# A nanobody against a Candida SRR1-like protein

The surface this nanobody covers is mostly helical, with loop residues at its margins, and it mixes leucines with polar and charged side chains. It belongs to an SRR1-like domain-containing protein from Candida. Every structure and outcome here is computed, and no affinity has been measured.

Target sequence: MDYGQIIRTSKLFQDISLSLENIEISTIRCLALGSPSESKNARFQLALLIELQQLLDAEVSLYDPIFNEKDNEILKDFTIEKEFTSDSSKTLYFLPHASLELTEEVLNTNQPKYFLANDVIAHTDRLTKKKLADNYPTLSIIVHLLGENKVDDGFTRVSRKRFKEPVITYDIDSVYFDKVQISRYLHTNKNDAWGTSFTDLAYHYIS

Starting nanobody: DVQLVESGGGLVQPGGSLRLSCAASESIRGLLLLAWYRQGPGEQRELVAVISNVGIPSYADSVKGRFTISRDNAKNMVYLLMSNLRPEDTAVYYCNRVESSPWGQGTQVTVSS

Predicted structure:
């Protein structure tokens, strides 16, 4: 199976390329790739990473603590490094299967601007607003800001008669951004070849 | 808005060659991907070839080894050189950025003995 050919000719890759047009990116930082030697999903995620590298003519830095000896051999031509510092204004962050904890850490530490990762709305949907704010403060602000982007329909919203949710105060000044935009690939992220490898993959512009 | 206009189609015998051209109304230098698609009679439109802004091509399996995509950023042109043509290559050929962008008129290629 030629994983690269499947990615290169896919509608998903076309949609991702459109999202990245007119952006000057020199580096791709990839985390949470998974183990290519043990997972078909990780092999497709690696194939997307390789195709993004070629598309952007970018250097690649990657790390996942799960990499075994076979993974290190597969990835030997890449830079594998746990510590990463770079100009976030020219770095694409690719987190194809990250936990909320890792995602929060990356947001706080690396302050990404160009963020290709699981859809933060879908990925956080099971948490109450309070739990999200308490456990993942930066993510909670991203989700809040994405909710504010909805079109005003001119109707006054009526609260439910049973007020169980606390009012959340979001400290917008505590984070490095004040705008977030999201591009979802809902109609092109499904494919018989790769199955669930790119379920919920989305592009986030954080500025 | 970049507008893309296809030309160079025609009638050709099996085993023959054609070169399709795609002229852009504006600069293509910043466009990451440009592609050729085709739609045969009663078929869905399918990707044939794609080329990146740095000139790296990719091909559908059905045309690999027979077709060559190229782009000339200075002339705002994309080309598809088709060799060893087969009757199943008969289609209207379209040049576009992505499938969601507006389609042009296309150019008809007919491969028949």
């Amino acid at each position: 199976m030629d994983y690269g050919q499947i990615i290169r000719t896919s509608k998903l890759f076309q949609d991702i390329s459109l999202s990245l047009e007119n952006i000057e990116i020199s580096t791709i930082r990839c985390l949470a790739l998974g183990s290519p030697s043990e997972s078909k999903n990780a092999r497709f995620q690696l194939a997307l990473l390789i195709e993004l590298q070629q598309l952007l003519d970018a250097e690649v830095s990657l790390y996942d603590p799960i990499f075994n000896e076979k993974d290190n051999e597969i990835l030997k031509d890449f830079t594998i490094e746990k510590e990463f510092t770079s100009d976030s204004s020219k770095t694409l962050y690719f987190l194809p299967h990250a936990s909320l904890e890792l995602t929060e850490e990356v947001l706080n530490t690396n302050q990404p601007k160009y963020f290709l990762a699981n859809d933060v709305i879908a990925h956080t949907d099971r948490l109450t607003k309070k739990k999200l704010a308490d456990n993942y403060p930066t993510l909670s602000i991203i989700v809040h800001l994405l909710g504010e982007n909805k079109v005003d329909d001119g109707f006054t919203r009526v609260s439910r008669k049973r007020f169980k949710e606390p009012v959340i105060t979001y400290d917008i000044d505590s984070v490095y951004f004040d705008k977030v935009q999201i591009s979802r690939y809902l109609h092109t992220n499904k494919n018989d070849a790769w199955g669930t490898s790119f379920t919920d993959l989305a592009y986030h512009y954080i500025s | 808005d970049v507008q893309l206009v296809e030309s160079g189609g025609g009638l050709v015998q099996p085993g023959g060659s054609l070169r399709l051209s795609c002229a852009a109304s504006e600069s293509i230098r910043g466009l990451l991907l440009l592609a050729w698609y085709r739609q045969g009679p009663g078929e869905q439109r399918e990707l044939v070839a794609v080329i990146s802004n740095v000139g790296i091509p990719s091909y559908a399996d059905s045309v690999k080894g027979r077709f060559t995509i190229s782009r000339d950023n200075a002339k705002n042109m994309v080309y598809l050189l088709m060799s060893n043509l087969r009757p199943e290559d008969t289609a209207v050929y379209y040049c576009n950025r992505v499938e969601s962008s507006p389609w042009g008129q296309g150019t008809q290629v007919t491969v028949s003995s």

Residues are numbered sequentially along each chain, not by an antibody scheme. Edits are always to the binder, and each variant is compared with the template, the best design up to that point.

## Around the CDR loops

Do G30H, V50L and V98I together hurt or help binding? They are predicted to hurt, so the template stays. In the binder, Gly30 (CDR1) grazes target Glu21 and Asn22, Val50 (CDR2) grazes target Arg8, and Val98 (CDR3) rests on target Gln14 and Leu18. All three edits add bulk, which may crowd the interface, but the variant has no reliable pose and no single edit can be blamed.

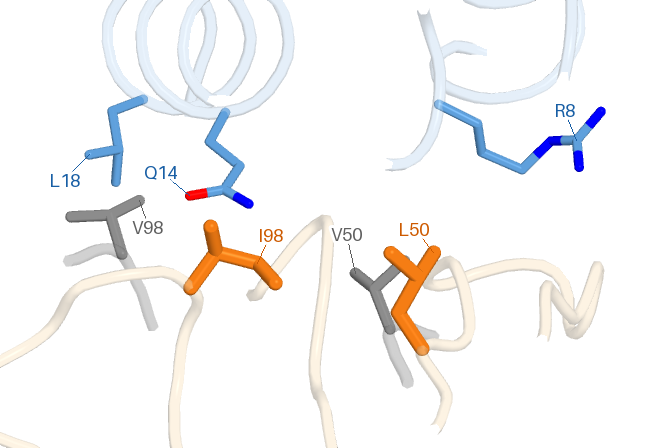
V98I and V50L near target Arg8, Gln14 and Leu18, with old side chains gray, new ones orange and target residues blue. Throughout, dashed lines are the polar contacts of just the one model drawn; the text follows the consensus of the predictions, so the two can differ.

Does the V54R variant outperform the template? Yes, it is predicted to bind better and becomes the template. The binder's CDR2 valine only brushes target Gln54. Arginine is longer and positively charged, and it reaches target Asp57 to pack against it and form a salt bridge.

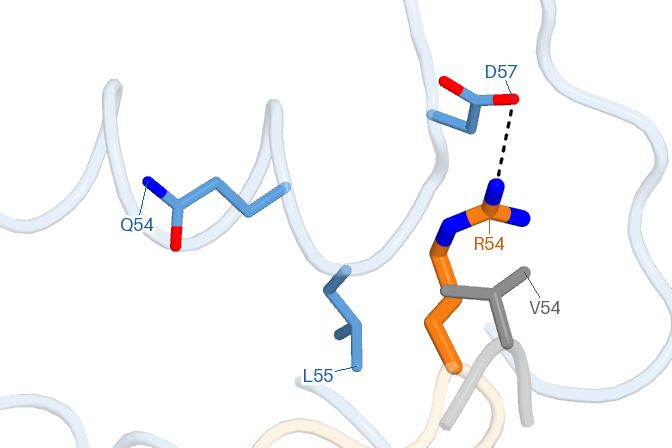
V54R beside target Gln54, Leu55 and Asp57.

Is the combination of L31F, L34M and I56R harmful or helpful to the complex? It is helpful in the prediction, and all three carry forward. Binder Phe31 lies against target Glu21, which leucine hardly reached, while position 34 has no lasting contact before or after. Binder Arg56 turns a light touch on target Gln54 into packing on Gln54 and Arg8, plus a salt bridge to Glu51. That pairing may offset the nearby positive charge of Arg8, though the gain belongs to the three edits jointly.

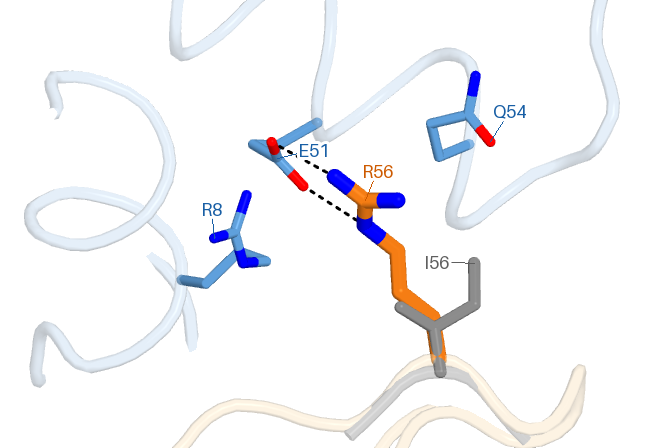
I56R among target Arg8, Glu51 and Gln54.

Does a variant with L32V, S52G and E99L lose affinity? Yes, the predicted loss is large, and the template stays. Binder Leu32 packs against target Ser17, Leu20, Glu21 and Leu55, while binder Ser52 and Glu99 lightly touch target Leu55 and Lys11, respectively. Valine may be too short for the first site, glycine may loosen CDR2, and leucine removes a negative charge near the lysine. No dependable pose emerges to separate these possibilities.

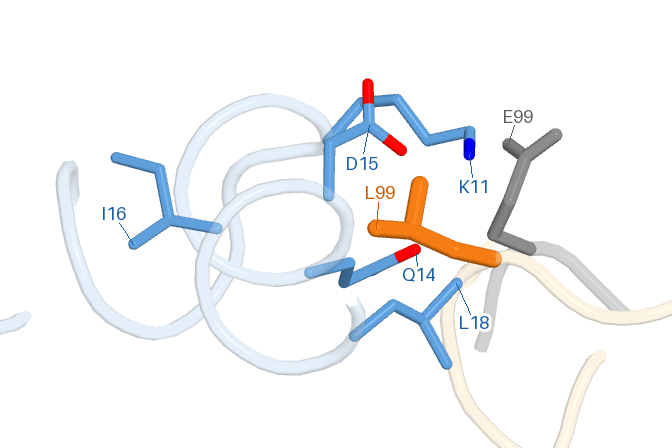
E99L, laid onto the earlier design's pose, with target Lys11, Gln14, Asp15, Ile16 and Leu18.

## CDR2 and its charged neighbors

Does R54S improve complementarity at the interface? No, predicted binding is about unchanged, and the template keeps arginine. Serine gives up the salt bridge to target Asp57 and makes no stable contact of its own. The bridge therefore looks dispensable in this template, perhaps because water competes for both charges.

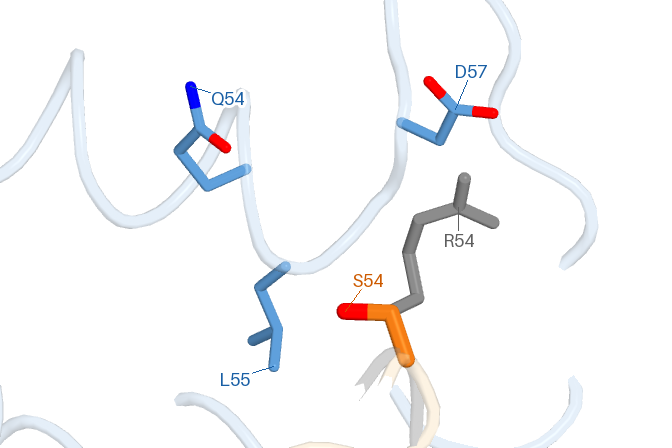
R54S beside target Gln54, Leu55 and Asp57.

Do F31L, R54V and R56I together hurt or help? They hurt predicted binding badly, and none is kept. These edits restore three starting residues, removing the ring beside target Glu21 and the arginines that pair with target Asp57 and Glu51. The variant cannot be placed with confidence. L34M is still present, so that edit alone seems unable to sustain the earlier gains.

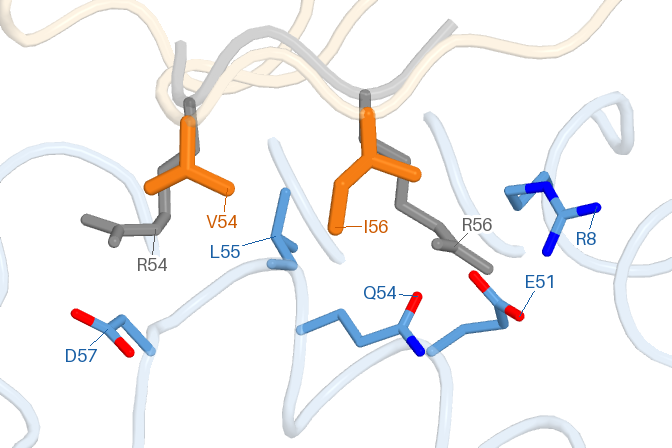
R56I and R54V with target Arg8, Glu51, Gln54, Leu55 and Asp57.

Does the S58E variant outperform the template? No, it is predicted to bind far worse and is dropped. Binder Ser58 packs against target Arg8 and hydrogen-bonds to it. Glutamate makes a salt bridge there instead and packs on target Gln5, Arg8 and Thr9. These contacts look favorable and do not explain the loss, though partly burying a larger, charged group could cost more than the bridge returns.

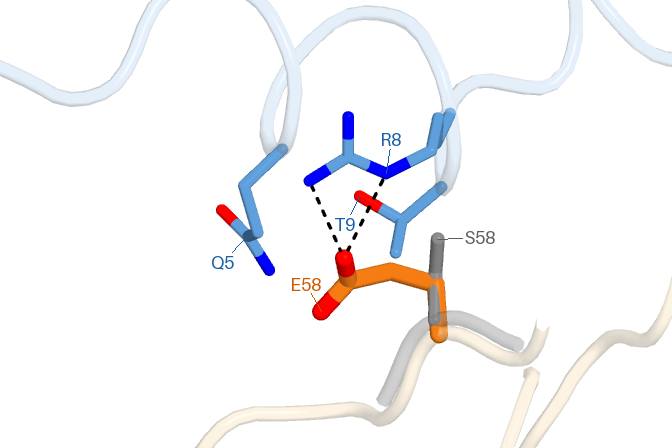
S58E against target Gln5, Arg8 and Thr9.

## CDR1 against the helices and Glu21

Is L33W harmful or helpful to the complex? It is very harmful in the model, so leucine stays. Binder Leu33 nestles among target Phe13, Gln14, Ser17 and Leu55. Tryptophan is also hydrophobic but much larger, and it yields no trustworthy pose, which suggests the site has little spare room.

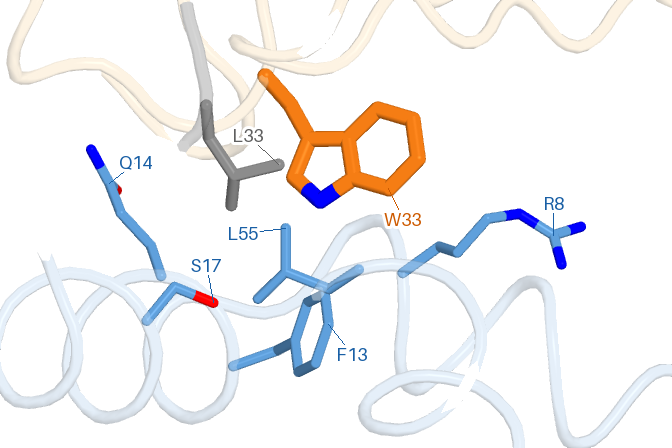
L33W with target Arg8, Phe13, Gln14, Ser17 and Leu55.

Does the F31N variant lose affinity? Yes, computed affinity falls sharply, and phenylalanine stays. The binder's ring lies against target Glu21, whereas asparagine scarcely reaches it. A small polar group probably cannot replace a broad surface over the glutamate's carbon atoms.

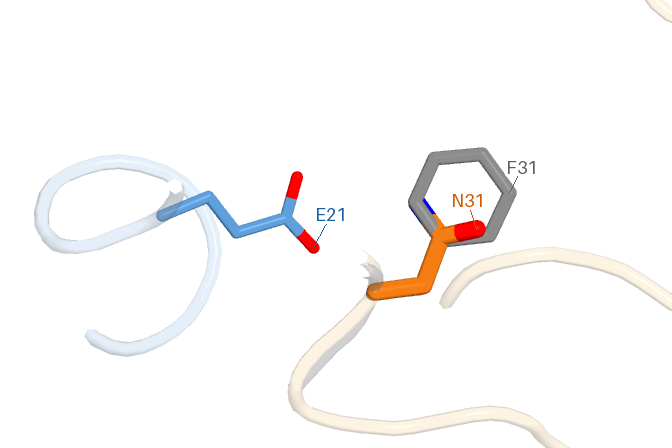
F31N next to target Glu21.

Does L33Q improve complementarity? No, predicted binding worsens greatly, and the template is unchanged. Glutamine is close to leucine in size but brings a polar amide to the site lined by target Phe13 and Leu55, and no convincing pose results. Taken with the tryptophan variant, this suggests that both size and hydrophobic character matter here.

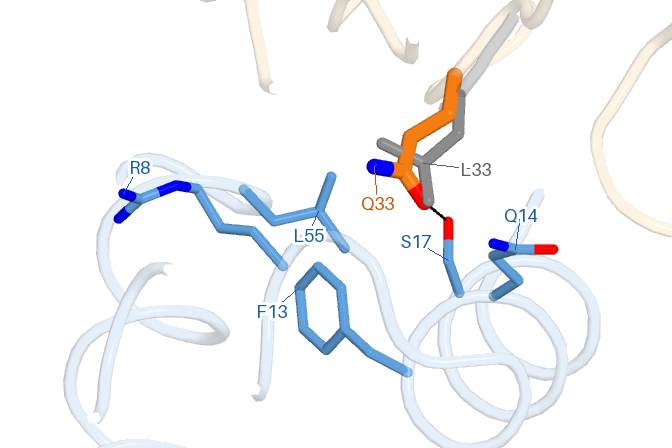
L33Q with target Arg8, Phe13, Gln14, Ser17 and Leu55.

## Both ends of the interface

Does R97G hurt or help binding? It is predicted to hurt severely and is not kept. Binder Arg97, in CDR3, forms a salt bridge with target Glu21. Glycine removes the side chain and frees the backbone, leaving the pose uncertain. Either the lost charge pair or a floppier loop could be responsible.

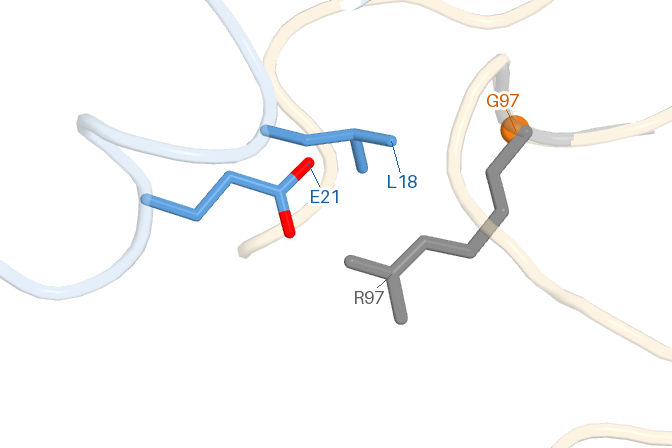
R97G, laid onto the earlier design's pose, with target Leu18 and Glu21.

Does the R54L variant outperform the template? No, it underperforms in the prediction, so arginine stays. Leucine loses the bridge to target Asp57 and only skims Gln54, Leu55 and Asp57, although binder Arg56 gains a hydrogen bond to target Gln54. Since serine is tolerated and valine also trails arginine, the likely problem is a hydrophobic side chain with little to pack against.

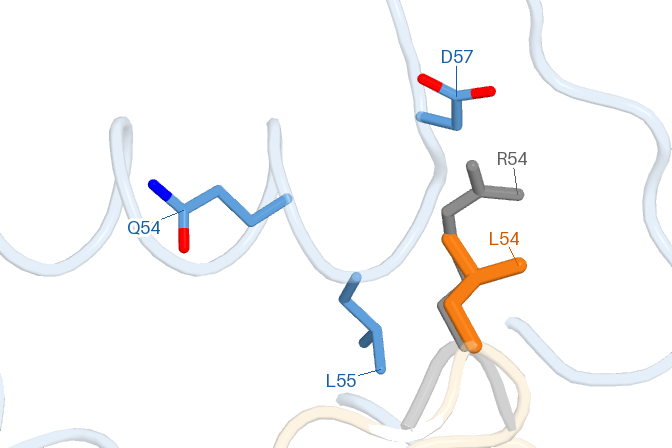
R54L beside target Gln54, Leu55 and Asp57.

Is F31L alone harmful or helpful? It is modelled as harmful, and the template holds. Leucine still packs on target Glu21, and binder Arg56 again picks up a hydrogen bond to target Gln54, so the contacts offer no clear cause. Phenylalanine ranks above leucine, and asparagine does worse still, which fits a preference for a broad nonpolar side chain.

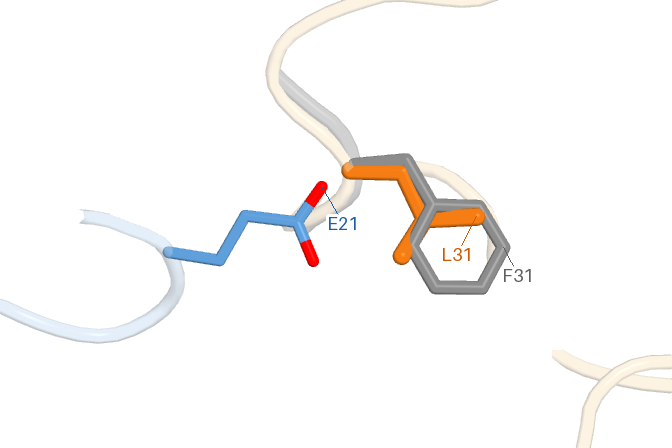
F31L next to target Glu21.

## CDR3, CDR1 and the leucine patch

Does the V98A variant lose affinity? No, it gains predicted affinity and becomes the template. Alanine packs on target Gln14 and Leu18 just as valine does, so the contacts leave the gain unexplained. A smaller side chain may let CDR3 settle more easily, in keeping with the poorer variant that included V98I.

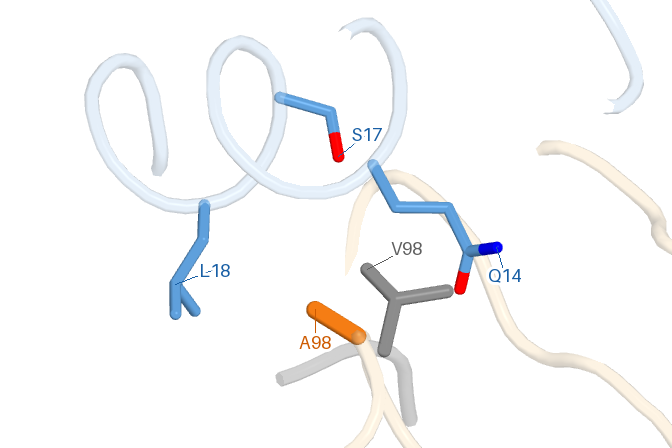
V98A with target Gln14, Ser17 and Leu18.

Do R29S, N53V and S100V improve complementarity? Yes, predicted binding improves, and all three join the template. Binder position 29 has no persistent target contact either way, and position 53 still just grazes target Leu55. Binder Val100, however, packs on target Leu18, which serine only brushed. That hydrophobic pairing is a plausible source of the gain, but it is not tested alone.

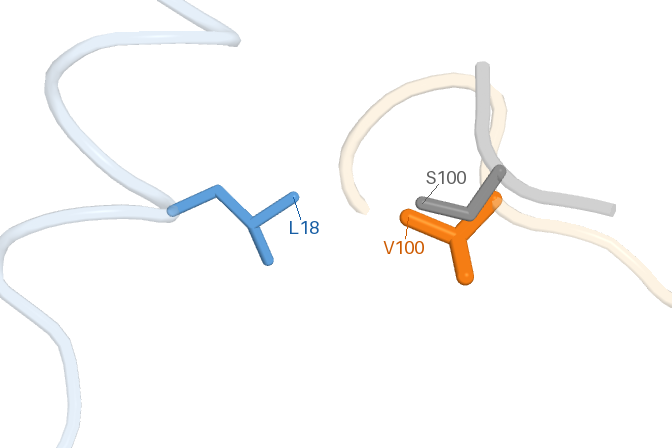
S100V beside target Leu18.

Do F31W, L32H and R54A together hurt or help? They hurt predicted binding greatly, and the template stays. Binder Trp31 barely meets target Glu21, like Phe31 in this template, and binder Ala54 loses the bridge to target Asp57. Binder His32 retains leucine's packing on target Leu20, Glu21 and Leu55 and its backbone hydrogen bond to Glu21, while trading packing on Ser17 for a hydrogen bond to that residue's backbone. A polar ring between leucines may be costly, but the three effects cannot be separated.

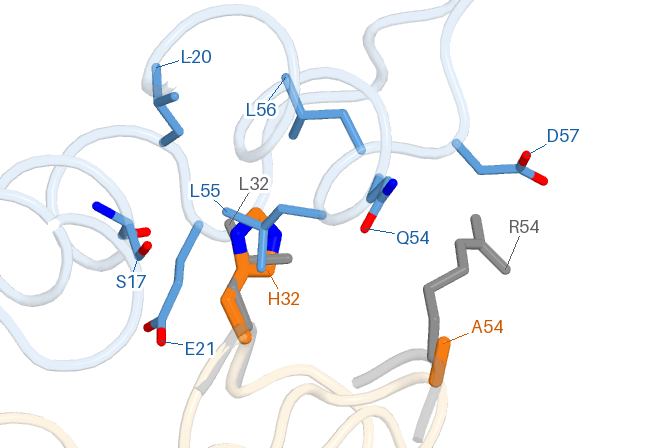
L32H and R54A with target Ser17, Leu20, Glu21, Gln54, Leu55, Leu56 and Asp57.

## The whole interface

The best design carries R29S, L31F, L34M, N53V, V54R, I56R, V98A and S100V. It is predicted to bind far better than the starting nanobody, with a confidently modelled interface.

Final sequence: DVQLVESGGGLVQPGGSLRLSCAASESISGFLLMAWYRQGPGEQRELVAVISVRGRPSYADSVKGRFTISRDNAKNMVYLLMSNLRPEDTAVYYCNRAEVSPWGQGTQVTVSS

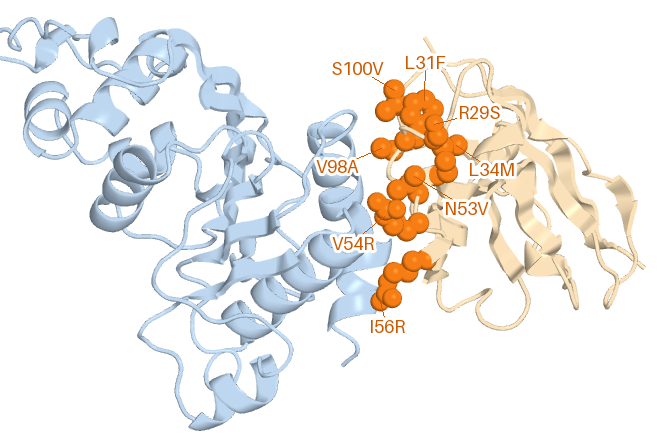
The final complex, with the target pale blue, the binder pale orange and side chains that differ from the start as orange spheres.

The predictions favor a hydrophobic center, with binder Leu33 against target Phe13 and Leu55 and, on less direct evidence, binder Leu32 against target Leu20 and Leu55. Near target Glu21, they favor phenylalanine at binder position 31 and arginine at 97. Over target Leu18, they favor a small alanine at 98 and possibly valine at 100.

In CDR2, the predictions favor serine at 58 beside target Arg8 and a polar residue, arginine or serine, at 54. Binder Arg56 pairs with target Glu51, though its contribution is never isolated. Binder Tyr37, Leu47 and Tyr59 contact target Gln14, Thr9 and Gln5, respectively, and remain untested.

The predictions argue against tryptophan or glutamine at binder position 33, leucine or asparagine at 31, valine or leucine at 54, glycine at 97, and glutamate at 58, even though it adds a salt bridge.